Side-chain swaps in a minibinder against ParE

The starting design is a 71-residue minibinder that lays its first and third helices against a mostly helical face of the bacterial plasmid stabilization system protein ParE.

Target: MAYNVRIMEKAEQDLSEIVTYFTDKLCNPKAAESLLEEFLEEKNNISDNPYMYPLSNDSVLQSEGYHRFLFKKNYIALYLIDDNEKEVYIMRIFYAKRDYANLI

Starting design: QDRVYTSSEPFEIIVSFLRRGNNVAPSGFREFARDARAILRELKANKTVSKPMKQFMSAVERAFGLDKPDQ

Predicted structure:
């Protein structure tokens, strides 16, 4: 049974900032589209199987139950799974080389 | 009466218009722009659409010049 995947407001803000950078600073709406299409593909994948991706490599995030997936090479989405409600909460989206444990 | 959107619906609508805008032929741009302005304006006015998603919509509008009247 598919899980309902919710993009939480902080993750929406993260995406908005990334897309705005691509469209406004880089003047590259094609790259913005490609990033978002990969994000949507992965969102659909975790809807079908939220456990397909591992827990975060960060020990604190892992202990709190955060799973992660990579998309568009260098972006990480962090998510939590609620099996009782059959929901997945995408909590944050970061560029992979940042210390995102301190940004949560 | 305003529509209530799920958390992912506005995002998916925006991505679909970004795809259309990136792929529309010059002869189809006027129709694309009319449709996009109407839908994005409606979504930006909707109280159930989050502020970050409204900022996202504005970025798409800027990318295709939809935030300016046609000259």
């Amino acid at each position: 049974m598919a899980y309902n995947v919710r993009i939480m407001e902080k993750a929406e803000q993260d995406l908005s900032e990334i897309v705005t950078y691509f469209t406004d600073k880089l003047c590259n709406p094609k790259a913005a589209e490609s990033l978002l299409e990969e994000f949507l593909e992965e969102k659909n994948n975790i809807s079908d199987n939220p456990y397909m991706y591992p827990l975060s490599n960060d020990s604190v995030l892992q202990s709190e139950g955060y799973h992660r997936f990579l998309f568009k090479k260098n972006y990480i989405a962090l998510y939590l799974i609620d099996d009782n409600e059959k929901e997945v909460y995408i909590m944050r989206i970061f560029y992979a080389k940042r210390d995102y444990a301190n940004l949560i | 009466q305003d529509r209530v959107y799920t958390s992912s619906e506005p995002f998916e609508i925006i991505v679909s218009f970004l795809r259309r805008g990136n792929n529309v032929a010059p002869s189809g741009f006027r129709e694309f722009a009319r449709d996009a302005r109407a839908i994005l304006r409606e979504l930006k006015a909707n109280k159930t659409v989050s502020k970050p998603m409204k900022q996202f919509m504005s970025a798409v509008e800027r990318a295709f010049g939809l935030d300016k009247p046609d000259q």

On binder helix 1, F11, V15 and L18 cover a largely hydrophobic strip that includes target L15, A32, L36, F39 and L40, with E12, R19 and N22 making polar contacts alongside. Binder helix 3 follows the target helix from E9 to D24. All structures and binding effects here are computed and would need confirming by experiment. Each design is made from, and compared with, the best so far, called the reference. Swaps always name binder residues.

1. L18N replaces a helix 1 leucine that rests on target A32 and E33. Were the binder to take this swap, the predicted result would be a large loss of binding. The complex no longer models with any confidence, so there are no new contacts to read. A polar amide probably makes a poor cover for this nonpolar surface.

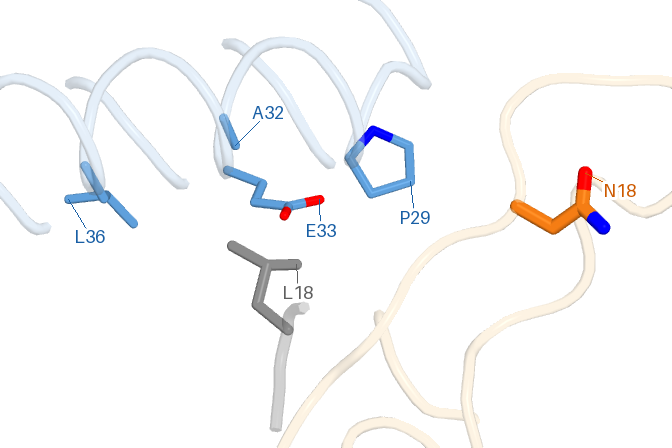
L18N laid onto the reference pose, with the old side chain gray, the new one orange, and target P29, A32, E33 and L36 blue. The close-ups each come from a single predicted structure, whose polar contacts are dashed; the text counts only contacts that most of the models share.

2. A59R, at a helix 3 alanine touching target T20, is worth a look because it is predicted to impair binding. The arginine still meets T20 and binder S7 gains target I7, but binder P52 and M53 leave target E12, and binder Q55 loses its hydrogen bond to target Q13. The long side chain may disturb how helix 3 sits.

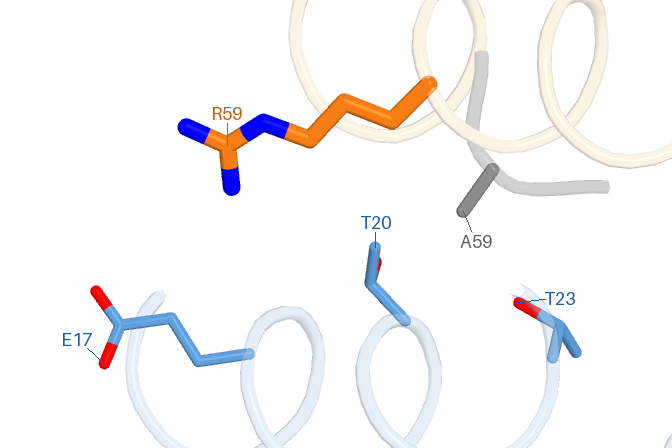
A59R beside target E17, T20 and T23.

3. N22Y removes a helix 1 asparagine that lies against target P29 and K30 and hydrogen-bonds to the P29 backbone and to E33. Given this swap, predicted binding drops. Tyrosine keeps only the K30 contact, and the shifts elsewhere match those in design 2. The compact amide seems to fit two polar partners that the ring cannot satisfy.

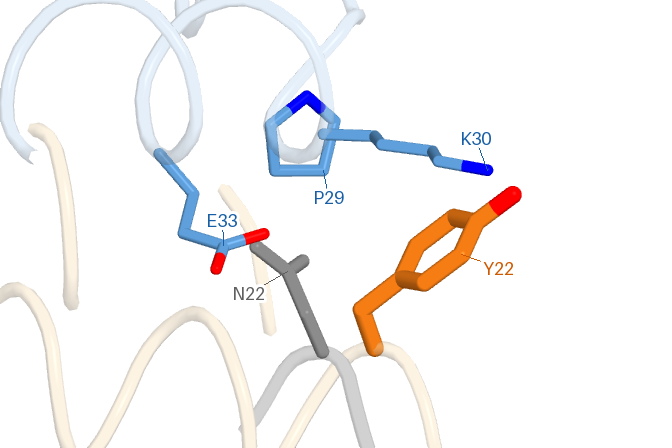
N22Y with target P29, K30 and E33.

4. S7W enlarges a helix 1 serine that only grazes target V5, R6, I7 and E12. With it introduced, computed affinity holds about steady. Tryptophan spreads over target V5, R6, I7 and K43, while binder F11 loses target I7, so it may just trade one contact for another. The starting design remains the reference.

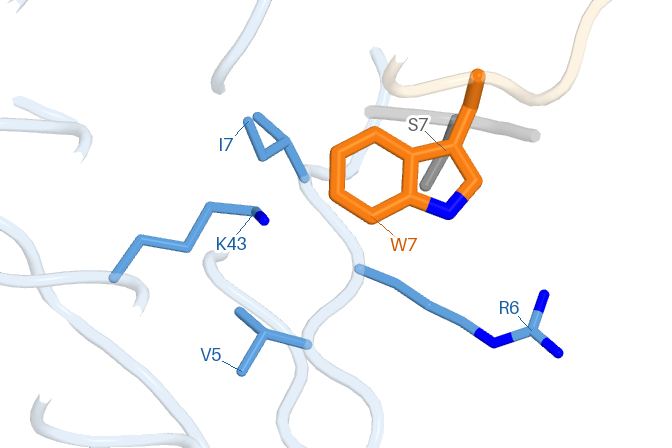
S7W with target V5, R6, I7 and K43.

5. L18P and R62P replace the helix 1 leucine on target A32 and E33 and the helix 3 arginine salt-bridged to target D24. The prediction: a far worse binder. No reliable placement emerges. Proline lacks the backbone NH needed within a helix, so either swap could distort the binder as well as remove contacts, and their effects cannot be separated.

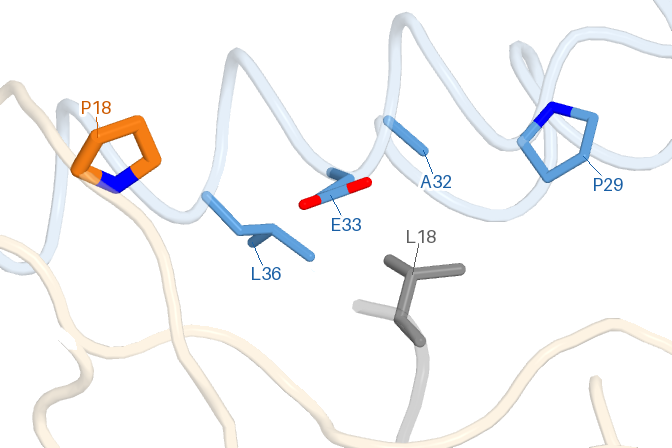
L18P laid onto the reference pose, near target P29, A32, E33 and L36.

6. F56I changes a helix 3 phenylalanine that contacts target S16, V19 and L36 and makes a backbone hydrogen bond to S16. The computed verdict is a large gain, and this becomes the reference. Isoleucine settles against target L15 and S16, binder Q55 adds a hydrogen bond to target S16, and binder A59 eases off target T20. The smaller, branched hydrophobe plausibly lets the helix seat better.

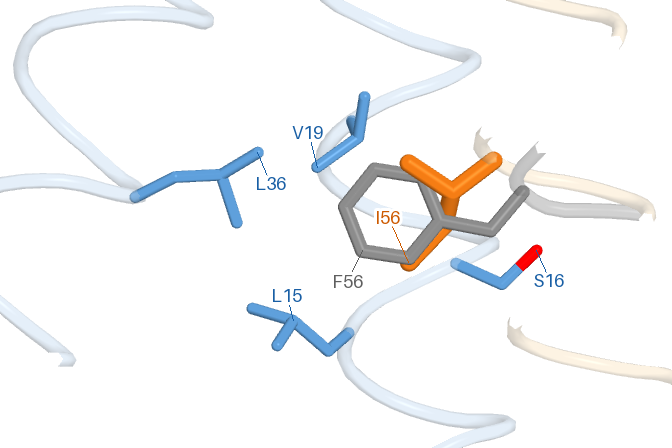
F56I among target L15, S16, V19 and L36.

7. F11L trims the helix 1 ring that lies on target L15, L36, F39 and L40. Were the binder to adopt it, we would expect essentially no change in binding, so the reference stands. Leucine keeps target F39 and L40. Binder S7 and S8 pick up target I7 and K43, respectively, while binder L18 loses target A32 and binder R19 loses target E33. These shifts may roughly cancel.

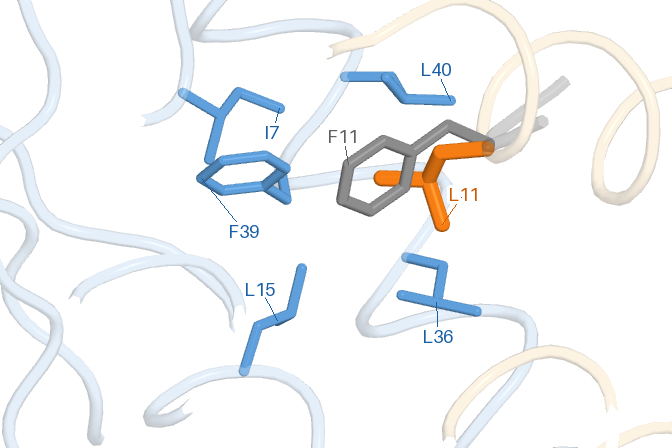
F11L among target I7, L15, L36, F39 and L40.

8. S8Q and A59H enlarge two residues in only glancing contact, the first with target K43 from helix 1, the second with target V19, T20 and T23 from helix 3. The pair deserves attention because it severely impairs modelled binding. Glutamine hydrogen-bonds to target K43 and histidine to target T20 and D24, yet binder L18 loses target A32 and binder Q55 loses target Q13. Crowding at position 59 would agree with design 2, though S8Q may contribute.

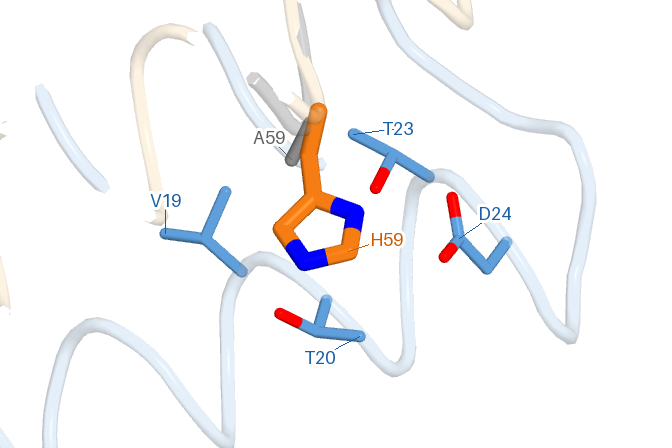
A59H beside target V19, T20, T23 and D24.

9. R19K alters the helix 1 arginine that, in the reference, forms salt bridges with target E33 and E37. Predicted binding stays about level, and the arginine is retained. Lysine leans on target E33 without making either bridge, which suggests that these particular charge pairs add little, as is common where water competes for them.

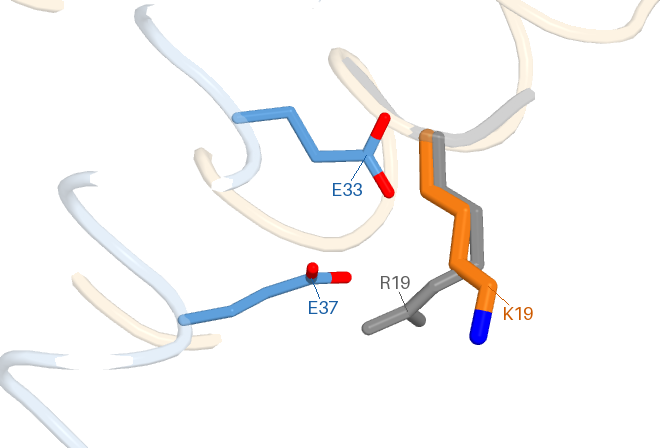
R19K with target E33 and E37.

10. F11L and L18F are combined on helix 1, where the old residues touch target L15, L36, F39 and L40, and target A32 and E33, respectively. With both introduced, predicted affinity rises, and both pass into the reference. Binder L11 keeps its predecessor's partners, while binder F18 extends to target V19, T23, P29 and L36 as well. Since F11L alone is about neutral, the ring spanning both target helices is the likelier cause, although the swaps may cooperate.

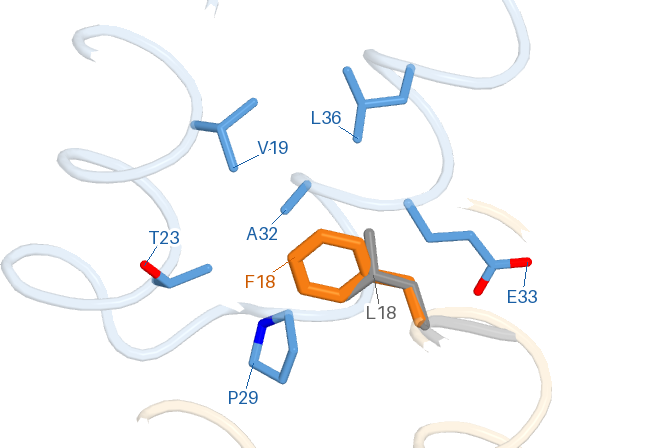
L18F among target V19, T23, P29, A32, E33 and L36.

11. R19N and F64Q replace the arginine paired with target E33 and E37 and a helix 3 phenylalanine resting on target P29. The prediction: a worse binder. Asparagine hydrogen-bonds to target E33, and glutamine hardly reaches target P29. Binder F18 slips off target V19 and T23, although binder E12 gains a salt bridge to target K43. Either old residue might help hold the F18 ring in place.

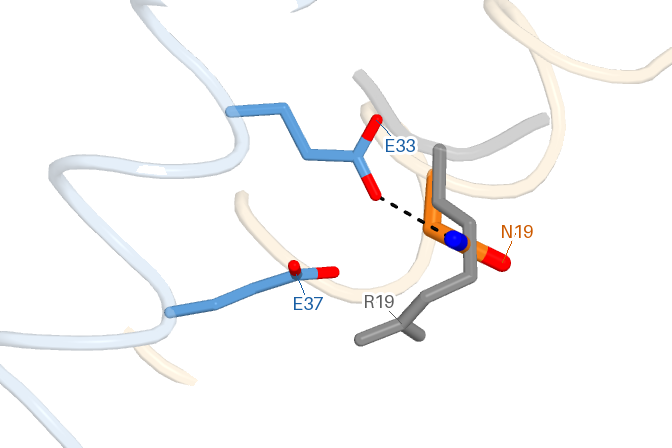
R19N with target E33 and E37.

12. Q55I removes the helix 3 glutamine that hydrogen-bonds to target Q13 and S16. The computed verdict is roughly neutral, and the reference is unchanged. Isoleucine simply sits against target S16. Either that contact compensates, or the hydrogen bonds are worth little to begin with.

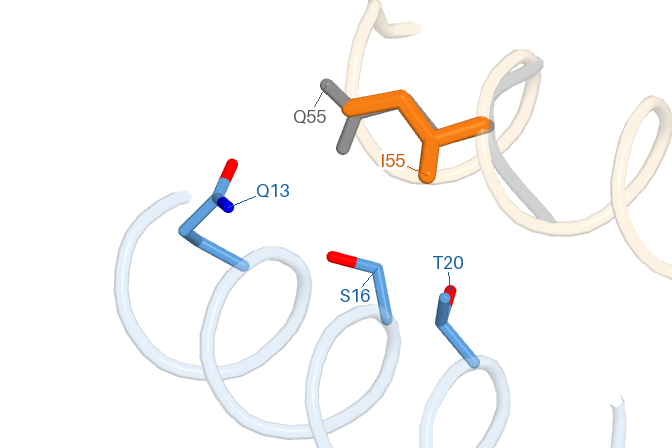
Q55I near target Q13, S16 and T20.

13. Q55L takes away the same glutamine, with its bonds to target Q13 and S16. Were the binder to carry it, predicted binding would be much the same, so glutamine stays. Leucine scarcely meets either target residue, which makes compensation less likely and suggests that this position contributes little.

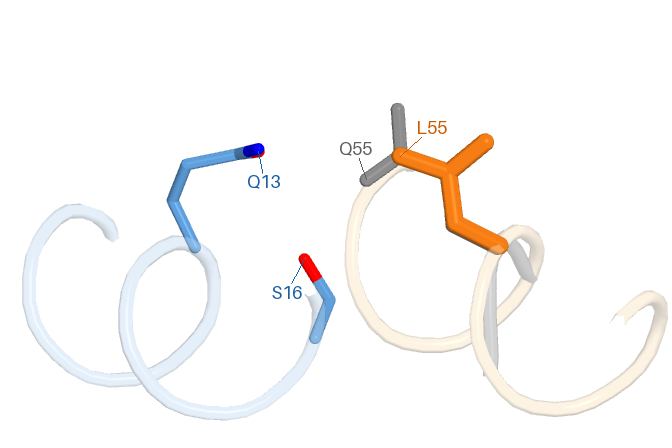
Q55L near target Q13 and S16.

14. F18K and R19A replace the ring lodged among target V19, T23, P29, A32, E33 and L36 and the arginine bridging to target E33 and E37. The pair is instructive because it is predicted to damage binding badly. The modelling finds no dependable binding mode. A charge in the ring's largely nonpolar site is the natural suspect, in keeping with design 1, but neither swap is tested alone.

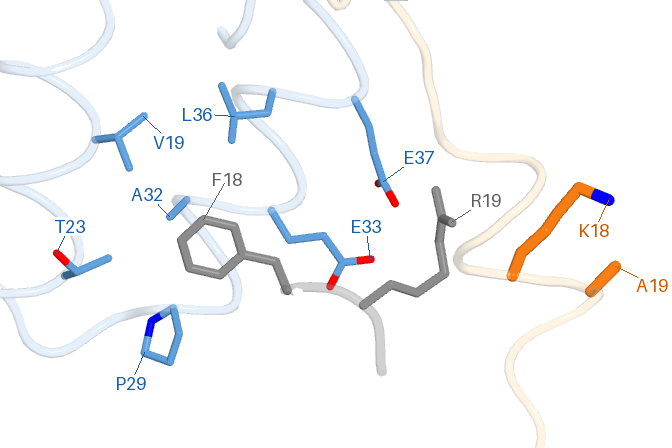
F18K and R19A laid onto the reference pose, with target V19, T23, P29, A32, E33, L36 and E37.

15. P52L changes the proline early in helix 3 that nestles against target E9, E12 and Q13. Given this swap, computed binding drops sharply. Leucine touches the same residues, binder I56 gains target V19, and binder Q55 loses its bond to target Q13, which designs 12 and 13 suggest is dispensable. The contacts do not explain the drop; proline's rigid backbone may help set up the helix.

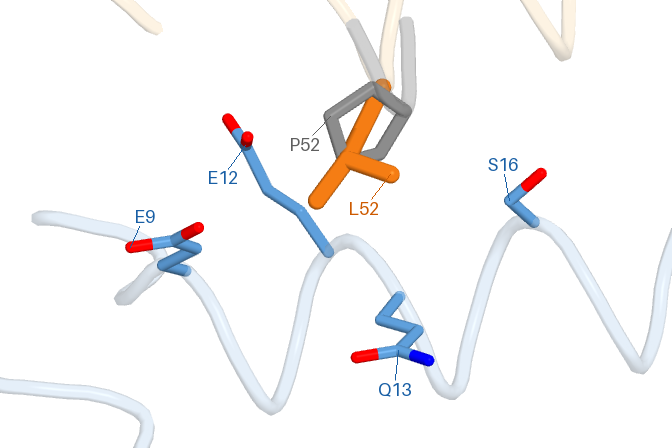
P52L beside target E9, E12, Q13 and S16.

16. P10L replaces a helix 1 proline that has no lasting contact with the target. With it introduced, predicted affinity rises, and this becomes the reference. Leucine makes no consistent contact either, but binder S7 now meets target I7 and hydrogen-bonds to target E12, while binder V15 loses target L40. The benefit looks indirect, perhaps from a more regular helix.

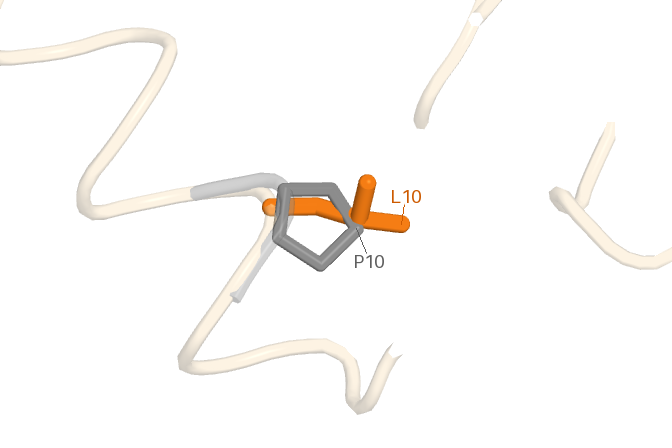
P10L, with no target residue close enough to be drawn.

The best overall is design 16, which carries P10L, F11L, L18F and F56I. It is predicted to bind far better than the start, with a confidently modelled interface.

Final design: QDRVYTSSELLEIIVSFFRRGNNVAPSGFREFARDARAILRELKANKTVSKPMKQIMSAVERAFGLDKPDQ

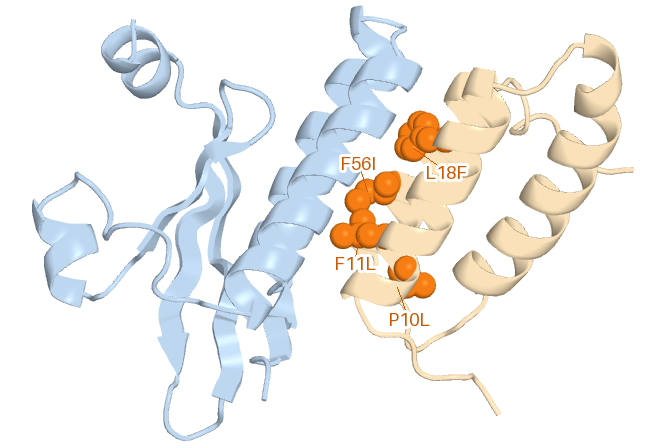
The whole final complex, with the target pale blue, the binder pale orange, and side chains that differ from the start as orange spheres.

Against this face of ParE, the predictions favor a hydrophobic center with carefully sized side chains. Binder position 18 does best with phenylalanine reaching from target V19 and T23 across to A32 and L36. Position 56 prefers isoleucine to phenylalanine, against target L15 and S16, and position 11 accepts leucine or phenylalanine over target F39 and L40.

Around that center, they favor keeping binder N22 for its hydrogen bonds to target P29 and E33, a small residue at 59, and proline at 52, but leucine over proline at 10. Arginine or lysine serves at binder position 19, and binder F64 is sensibly kept on target P29, although its role is not isolated. Binder positions 7 and 55 tolerate the swaps tried. The predictions argue against polar or charged residues at 18, bulk at 22 or 59, and new prolines within the contacting helices.